Substitutions in an antibody Fv against a cobalamin biosynthesis protein

Target, a cobalamin biosynthesis protein from Rhodobacterales (possibly one domain of it): MSDQTVILGMGFKSDAPLFALENAARAACDTTGLVPDVIATLTSKVGHPPFIALAEKLNARIIALAPDDIRGVPTPTASQRIQALFGTGSVAEAVAIAAIPGATLQESRKVSTDNTTTATATAALALAPRKTDK

Starting Fv, with VH and VL each numbered sequentially: VH: QVQLVESGGGLVKPGGSLRLSCAASGFTFSNYEMSWVRQAPGKGLEWVGRIRSKQFGYTTDYAAPVKGRFTFSRDDSKNTLYLQMSSLKTEDTALYYCTTIDKIIREIDGLREYWGQGTLVTVSS VL: DIQMTQSPSSLSASVGDRVTITCRASQSVGSDLNWYQQKPGKAPKFLIYAADNLAGGVPSRFRGSGSGTDFTLTISSLQPEDFATYYCQQSLSSPYTFGQGTKVEIK

Here is the predicted structure of the unmutated complex.
């Protein structure tokens, strides 16, 4: 896939620590060995300092998605709470798909393994053609 | 470097039509959602609607007072956004701005939103 | 449609004052709330997004806070260039409605 952009989509709680984001990102990337070019999340989450730190570590550019950008995006995994809030089944999957024209999901939602009983970070991976810009 | 320049405003009688343009430069226009916001003289800001990028199928949303009378379109090859207005009313009198938000965060200190200077539409007998 | 109500409609303040403007949504918008500054004869300027994030190039004396239905814009030490009208806007779902504005005037 030499001519594609790798997109890491993330959803996380407002108090998620960097290691939770890192673990979710690693879980999403390890099965394919792909390295993200882009990391994407909601506009409301994009200012979270651990998320910014992860983007710097990955040398990935950040793309912010508004709630209306992900509303109605079909996702293979689903959360009743996320469906009620955002009109999609998974923030991580939806932002990965919506970040760049032509993006298709490669890895469905992965959850941080370092969490307590409640997941604090999720990640998904999508690929987009680099030649979508006109 | 980003510029948005509105044009096409003027005086029109109630029931008339007018087409506004917004010429864009300094960014990859086809990737950006575009919006119209208006401001009646001495009044506040009113969201008019938006047209999504090619990725989102160029879908449109309009505020209730203009639905059915205003139509947005865009020509990505010309980097131009259009607002076709019909059945104009005196309450449509306003300065019309086009705007877009830059959702890509790289070496910047936060999101940026770009606005044109506006074009005045006056609907009067 | 989500209605946005600002308070106060206007206020008078002196340079150096701490200024607080509030915005209430008719239903929860989570953190999807923007603030804008507008000076007479100028286009609005994007000030704060997602309730508490400074837009690019905005000075740190501006601060946003709140979530759900109640939001606040604070200017910690008012400067001469801050005399303007301020608008909130919800960005959760279209139509992206604005508040009616709060005019900050020199005392």
């Amino acid at each position: 896939m030499s001519d594609q952009t790798v997109i890491l989509g993330m959803g996380f709680k407002s108090d998620a620590p960097l290691f939770a984001l890192e673990n979710a990102a690693r879980a999403a990337c390890d099965t394919t060995g792909l390295v993200p070019d882009v990391i994407a999340t909601l506009t409301s989450k994009v200012g979270h300092p651990p998320f910014i730190a992860l983007a710097e570590k990955l040398n990935a550019r950040i793309i912010a998605l508004a709630p209306d950008d992900i509303r109605g995006v079909p996702t293979p995994t689903a959360s009743q709470r996320i469906q009620a809030l955002f009109g999609t089944g998974s923030v991580a999957e939806a932002v990965a798909i919506a970040a760049i024209p032509g993006a298709t999901l490669q890895e469905s939602r992965k959850v941080s393994t370092d969490n307590t009983t409640t997941a604090t970070a999720t990640a998904a991976l999508a690929l987009a053609p680099r030649k979508t810009d006109k | 470097q980003v510029q948005l320049v509105e044009s096409g405003g003027g005086l029109v009688k109630p029931g008339g039509s007018l087409r506004l343009s917004c010429a864009a430069s300094g960014f990859t226009f086809s990737n950006y959602e575009m919006s119209w916001v208006r401001q009646a003289p001495g009044k506040g800001l009113e969201w008019v609607g938006r047209i999504r990028s090619k990725q989102f199928g160029y879908t449109t949303d309009y505020a209730a007072p203009v639905k059915g009378r205003f139509t947005f379109s865009r020509d990505d090859s010309k980097n131009t956004l259009y607002l076709q207005m019909s059945s104009l009313k005196t309450e449509d009198t306003a300065l019309y701005y086009c705007t877009t938000i830059d959702k890509i965060i790289r070496e910047i200190d936060g999101l940026r939103e770009y606005w044109g200077q506006g074009t005045l539409v006056t609907v009067s007998s | 449609d989500i209605q946005m109500t600002q308070s106060p409609s206007s206020l008078s303040a002196s340079v150096g004052d701490r200024v607080t403007i509030t915005c209430r949504a008719s239903q929860s918008v989570g953190s999807d709330l923007n603030w804008y500054q507008q000076k007479p004869g100028k286009a609005p300027k994007f000030l704060i997004y997602a309730a508490d994030n400074l837009a690019g190039g905005v000075p740190s004396r501006f601060r946003g806070s709140g979530s759900g239905t109640d939001f606040t814009l604070t200017i910690s030490s008012l400067q001469p260039e801050d005399f303007a009208t301020y608008y909130c806007q919800q960005s959760l779902s279209s139509p992206y409605t604005f508040g009616q504005g709060t005019k900050v005037e020199i005392k």

All structures here, and all verdicts on whether binding rises, falls or holds, come from computation rather than measurement.

Trial 1. What do VH F56L and I104F do to the starting design, our first template? VH Phe56, in CDR-H2, rests against target Asp69, while VH Ile104, in CDR-H3, only grazes the target strand from Arg61 to Ile63. Result: The pair is predicted to be harmful, and the template stays. The variant cannot be placed on the target with confidence, so there are no new contacts to read. Either removing the ring at 56 or adding one at 104 could be responsible.

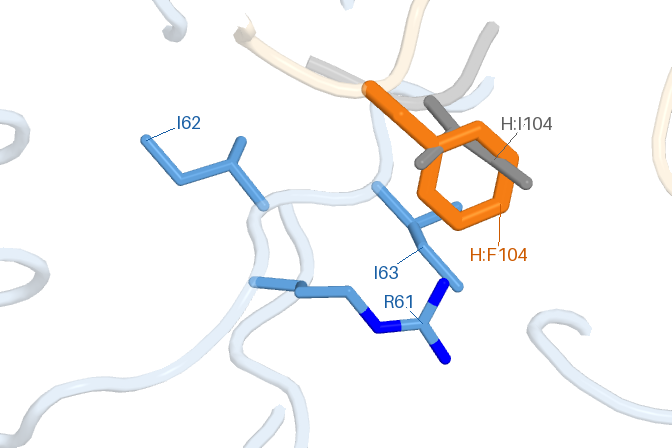
VH I104F beside target Arg61, Ile62 and Ile63, with the old side chain in gray, the new one in orange and target residues in blue. These views use one predicted model apiece and draw its polar contacts as dashes; the text follows the consensus of the predictions, so the two can differ.

Trial 2. How does the charge reversal VH E33R fare? VH Glu33, in CDR-H1, lies close to target Asp69, which is also negative. Result: This substitution is predicted to be very helpful, and the variant becomes the template. VH Arg33 lies against target Asp68 and forms salt bridges with both Asp68 and Asp69. Nearby, VH Lys103 gives up its salt bridge to target Asp69, VH Phe56 shifts to target Val73, and VH Asn31 meets target Pro101. The gain probably comes from turning a repulsion into an attraction at this acidic patch.

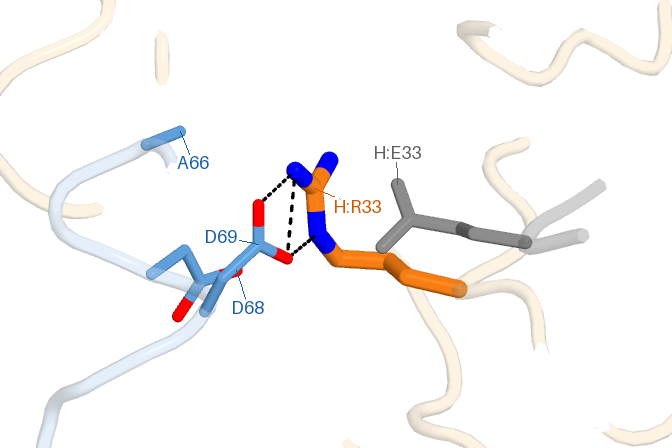
VH E33R with target Ala66, Asp68 and Asp69.

Trial 3. What follows from combining VL N53D and L92I? VL Asn53, in CDR-L2, just brushes target Gly47. VL Leu92, in CDR-L3, packs against target Pro67 and hydrogen-bonds through its backbone to target Arg71. Result: Together they are predicted to be very harmful, and neither is kept. VL Asp53 is as marginal a contact as before, while VL Ile92 keeps the backbone bond but loses the proline. Isoleucine branches closer to the backbone than leucine and may fit this spot poorly, although the new charge at 53 could also contribute.

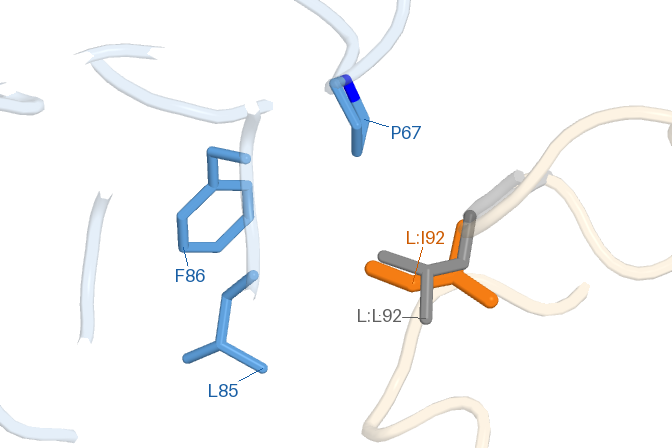
VL L92I with target Pro67, Leu85 and Phe86.

Trial 4. What happens with VH R52L? VH Arg52, in CDR-H2, forms a salt bridge with target Asp68 and hydrogen-bonds to the backbone of target Asp68 and Arg71. Result: The substitution is predicted to be very harmful, so arginine stays. VH Leu52 hardly reaches target Asp68, and VH Arg33 loses its hold on that aspartate too. Leucine has neither a charge nor a side-chain hydrogen-bond donor, and the loss seems to spread to neighbouring contacts.

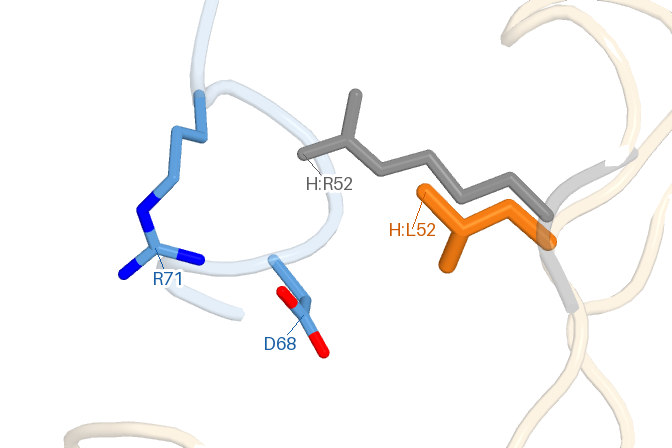
VH R52L with target Asp68 and Arg71.

Trial 5. How do VH R50K and VL D32S affect the complex? VH Arg50, in CDR-H2, packs against target Asp68 and makes a salt bridge to it. VL Asp32, in CDR-L1, leans on target Pro67. Result: This combination is predicted to be strongly harmful and is dropped. VH Lys50 preserves the salt bridge, but the smaller VL Ser32 scarcely meets the proline. VH Asp61 now sits near the like charge of target Asp68, and VL Tyr49 and Ala50 leave target Thr43. Keeping the positive charge is evidently not enough to protect this pair, though the blame cannot be divided between the two.

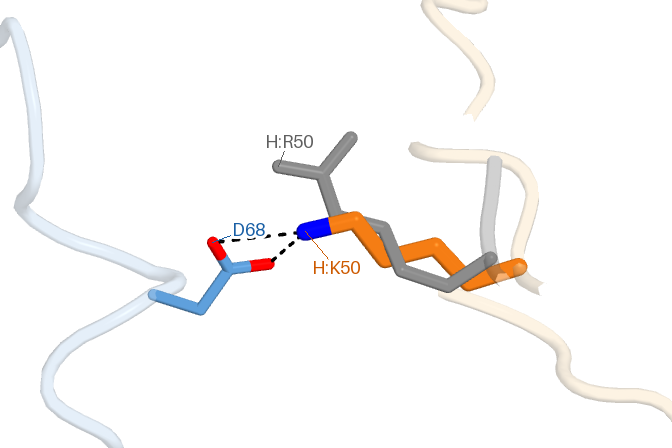
VH R50K with target Asp68.

Trial 6. What is the effect of VH N31A? VH Asn31, in CDR-H1, sits against Pro101 in a target loop. Result: The change is predicted to be harmless, with no real gain, so the template keeps asparagine. VH Ala31 still touches the proline, which suggests that this contact does not need the amide group.

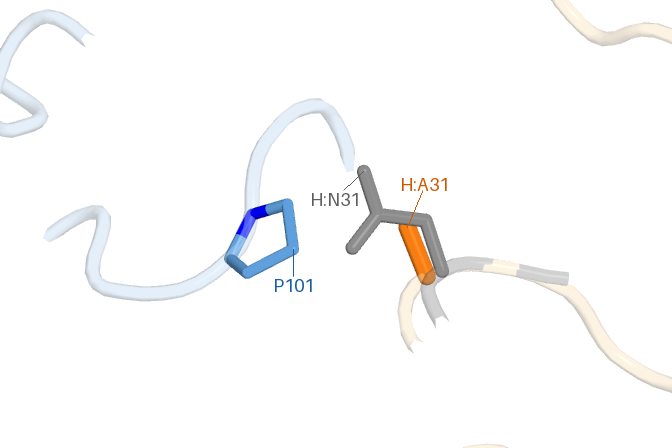
VH N31A with target Pro101.

Trial 7. What does VH R33H do? VH Arg33 pairs with both target Asp68 and Asp69. Result: Histidine here is predicted to be very harmful, and arginine is retained. VH His33 still packs against target Asp68 and hydrogen-bonds to its backbone and to target Asp69, but the salt bridges are gone. Histidine is shorter and mostly uncharged at neutral pH. Taken with the original glutamate, this suggests that the position needs positive charge and reach, beyond mere polarity.

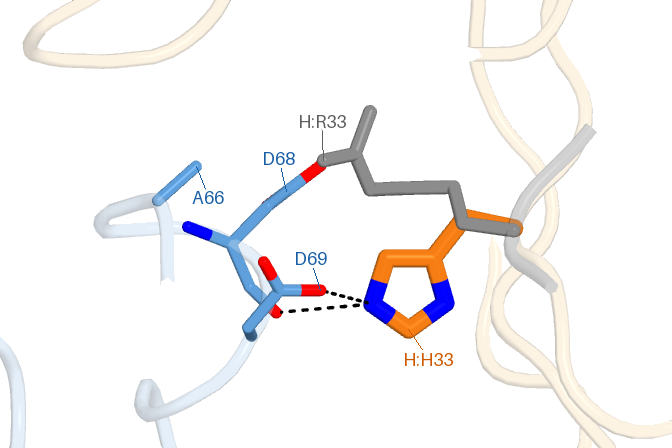
VH R33H with target Ala66, Asp68 and Asp69.

Trial 8. What comes of pairing VH R50Y with VL Y49E? VH Arg50 makes its salt bridge to target Asp68, and the framework residue VL Tyr49 lies on target Thr43. Result: The two are predicted to be severely harmful, leaving the template as it is. The Fv settles into a different pose, in which VH Tyr50 only skims target Asp68 and VL Glu49 has no lasting partner. A charge pair and an aromatic contact disappear at once, and either loss might explain the shift.

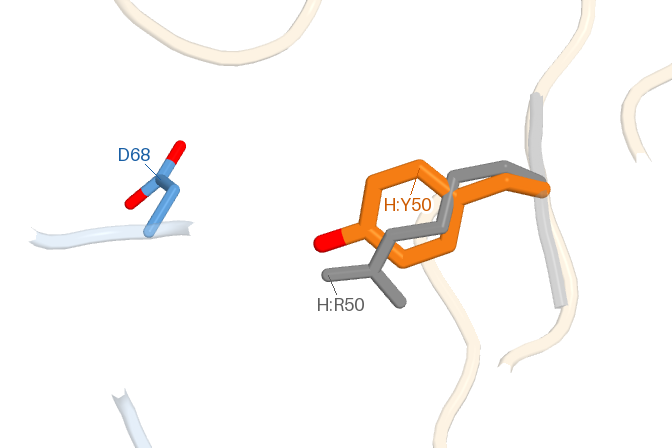
VH R50Y with target Asp68, the earlier binder superimposed on the variant's pose.

Trial 9. Where do VH F56S and R106D lead? VH Phe56 packs against target Val73, whereas VH Arg106, in CDR-H3, has no consistent contact with the target. Result: The pair is predicted to be very harmful and is set aside. No reliable pose emerges, so contacts cannot explain the result. As in trial 1, the ring at 56 is removed, but again with a second change, and reversing a charge in CDR-H3 could disturb that loop even without touching the target.

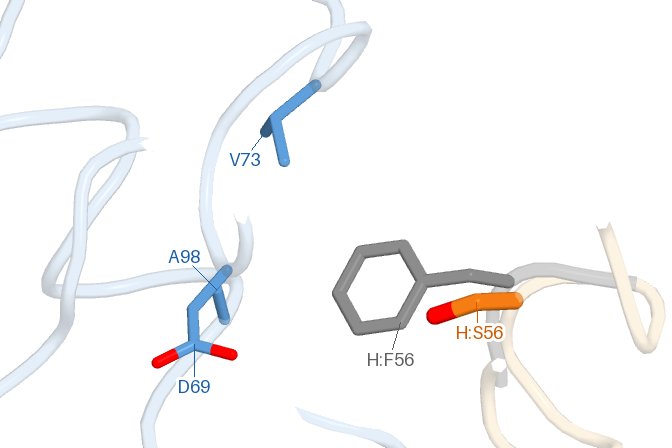
VH F56S with target Asp69, Val73 and Ala98, the variant superimposed on the template's pose.

Trial 10. How does the interface respond to VH L111F? VH Leu111, in CDR-H3, rests on Ala64 in the target strand. Result: Phenylalanine is predicted to be harmful, so leucine remains. VH Phe111 packs on target Val46 instead, and VH Ile105 loses that valine. VH Lys103 regains its salt bridge to target Asp69, but no longer pairs backbone to backbone with target Ala64. The larger ring probably nudges CDR-H3 out of its fit along the strand.

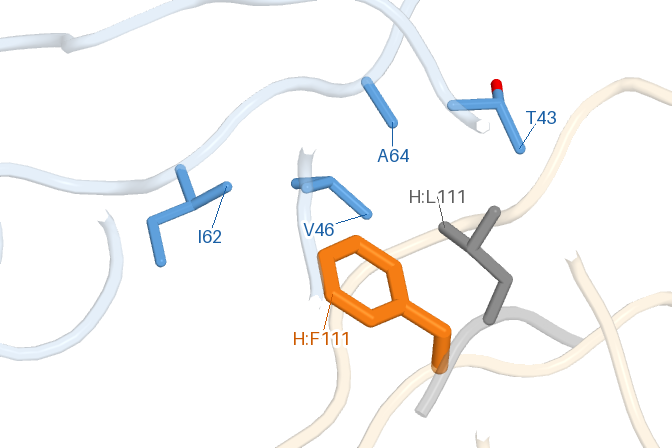
VH L111F with target Thr43, Val46, Ile62 and Ala64.

Trial 11. What do VH I104E and I105L bring? VH Ile104 now packs against target Ile63. VH Ile105 touches target Val46 and Ile62 and forms a backbone-to-backbone hydrogen bond with the latter. Result: The pair is predicted to be helpful, and both substitutions enter the template. VH Glu104 lies along target Arg61 and forms a salt bridge with it. VH Leu105 keeps the packing and backbone bond at target Ile62 but lets go of Val46. The new charge pair is a plausible source of the gain, although neither substitution is tested alone.

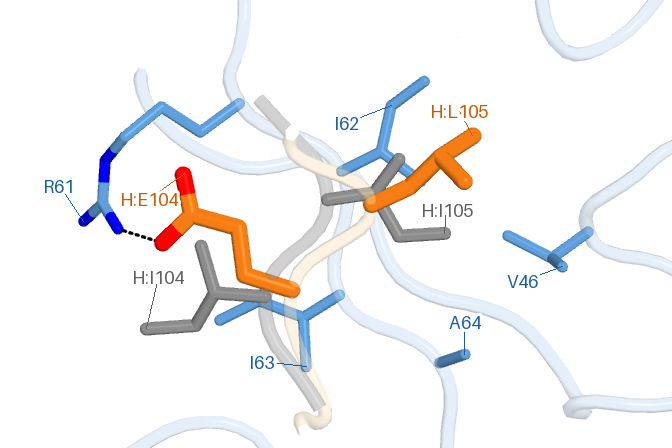
VH I104E and I105L with target Val46, Arg61, Ile62, Ile63 and Ala64.

Trial 12. What does adding a hydroxyl through VH F56Y do? In the current template, VH Phe56 lies against target Val73 and Ala98. Result: Tyrosine is predicted to be harmless but no improvement, and phenylalanine stays. VH Tyr56 moves onto target Asp69 and hydrogen-bonds to its backbone, while VH Arg52 loses its bond to the backbone of target Arg71. The gains and losses appear to cancel.

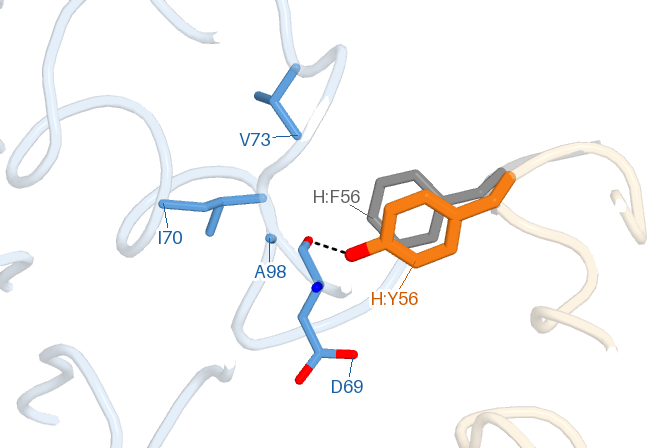
VH F56Y with target Asp69, Ile70, Val73 and Ala98.

Trial 13. What about VL N53S? VL Asn53 makes only glancing contact with target Ser44 and Gly47. Result: Binding is predicted to stay about the same, so this harmless change is not adopted. VL Ser53 has no persistent contact with the target, and the asparagine presumably contributed little.

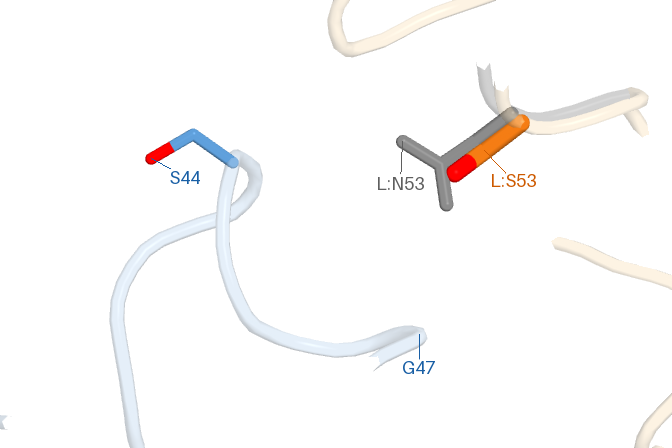
VL N53S with target Ser44 and Gly47.

Trial 14. What happens when VH R52Y accompanies VL N53S? VH Arg52 engages target Asp68 and the backbone of target Arg71, while VL Asn53 sits at the fringe near target Ser44 and Gly47. Result: The combination is predicted to be very harmful and is discarded. VH Tyr52 packs on target Asp68 and hydrogen-bonds to its backbone, but cannot make the salt bridge, and VH Arg33 again loses that aspartate. Since VL N53S alone is neutral, R52Y is the likely cause. Both leucine and tyrosine fall short here, which points to a need for arginine's charged tip.

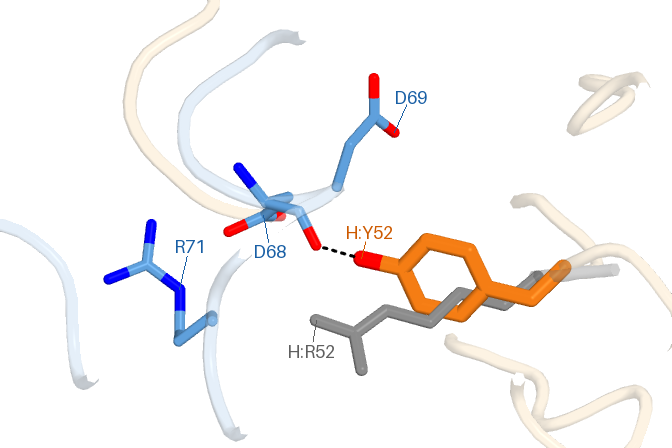
VH R52Y with target Asp68, Asp69 and Arg71.

Trial 15. How do VH I108Y and L111T fare in CDR-H3? VH Ile108 lightly touches target Ile52 and Glu56, and VH Leu111 packs against target Val46 and Ala64. Result: These substitutions are predicted to be very harmful, so neither is carried forward. VH Tyr108 gains contact with target Ala55, Glu56 and Ile62 and hydrogen-bonds to the backbone of target Ala60. However, VH Thr111 loses touch with the target, and VH Arg52 loses its salt bridge to target Asp68. Threonine may be too small and polar for its site, or the tyrosine may pull the Fv out of position. New contacts need not make up for established ones.

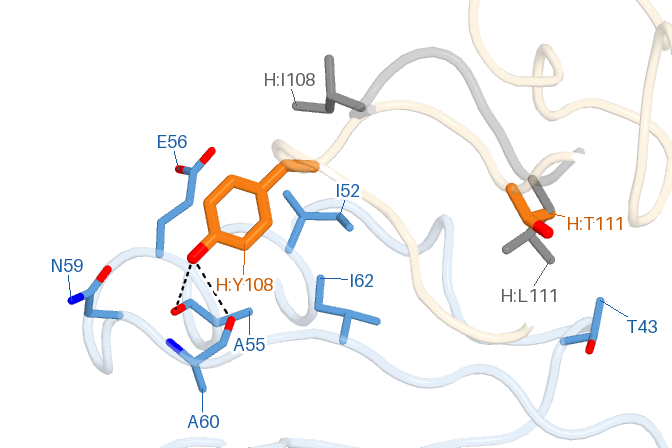
VH I108Y and L111T with target Thr43, Ile52, Ala55, Glu56, Asn59, Ala60 and Ile62.

Trial 16. What does VL G30L do? VL Gly30, in CDR-L1, has no side chain and no regular contact with the target. Result: Leucine is predicted to be helpful, and it joins the template. VL Leu30 packs against Leu85 and Phe86 on a target helix. It probably helps by covering a hydrophobic patch that glycine could not reach, with no loss of contacts elsewhere.

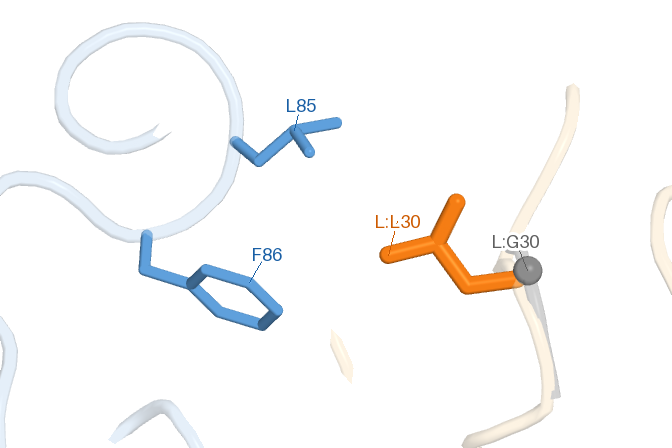
VL G30L with target Leu85 and Phe86.

Trial 17. What is the effect of a negative charge introduced by VH N31D? VH Asn31 still rests against target Pro101. Result: The substitution is predicted to be harmless, without benefit, and the template is unchanged. VH Asp31 keeps the proline contact. Alanine, asparagine and aspartate all perform alike, so this position seems indifferent among small side chains.

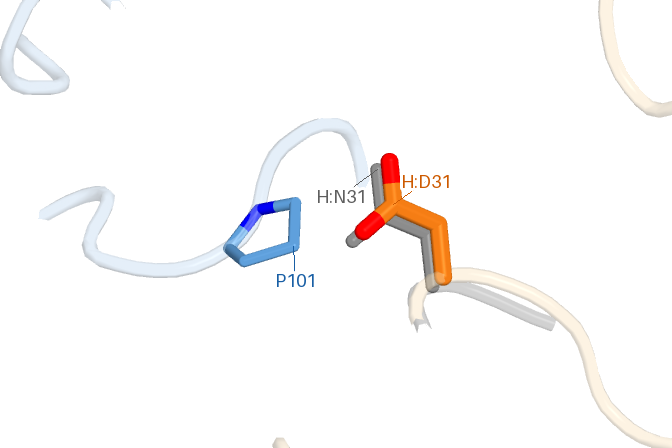
VH N31D with target Pro101.

The best design carries VH E33R, I104E and I105L together with VL G30L. It is predicted to bind far better than the starting Fv, and its interface is modelled with confidence.

Final sequences: VH: QVQLVESGGGLVKPGGSLRLSCAASGFTFSNYRMSWVRQAPGKGLEWVGRIRSKQFGYTTDYAAPVKGRFTFSRDDSKNTLYLQMSSLKTEDTALYYCTTIDKELREIDGLREYWGQGTLVTVSS VL: DIQMTQSPSSLSASVGDRVTITCRASQSVLSDLNWYQQKPGKAPKFLIYAADNLAGGVPSRFRGSGSGTDFTLTISSLQPEDFATYYCQQSLSSPYTFGQGTKVEIK

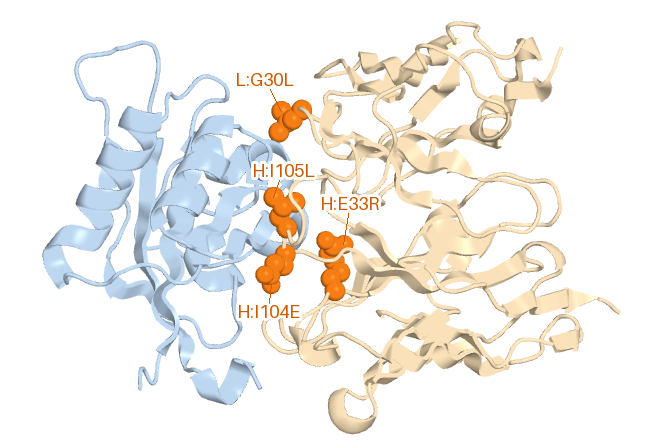
The whole final complex, with the target in pale blue, the binder in pale orange and the side chains that differ from the start as orange spheres.

What does this target want from a binder? Above all, the predictions favor positive charge around target Asp68 and Asp69, supplied by arginines at VH 33, 50 and 52. The evidence is direct for 33 and 52, whereas 50 is only ever changed alongside another position. Along the target strand from Arg61 to Ala64, they favor keeping the backbone hydrogen bonds of VH 103 and 105, with the Glu104 and Leu105 pair facing target Arg61 and Ile62, and a medium-sized aliphatic residue, leucine, at VH 111. They also favor leucine at VL 30 against target Leu85 and Phe86, and accept either phenylalanine or tyrosine at VH 56.

The predictions argue against acidic or neutral side chains in place of the arginines facing the aspartates, and against a bulky ring at VH 111. Less certainly, since the evidence comes from paired substitutions, they argue against removing the ring at VH 56, or disturbing VL Asp32 and Leu92 at target Pro67 or VL Tyr49 at target Thr43. VH 31 tolerates alanine or aspartate and VL 53 tolerates serine, but none of these brings a predicted gain.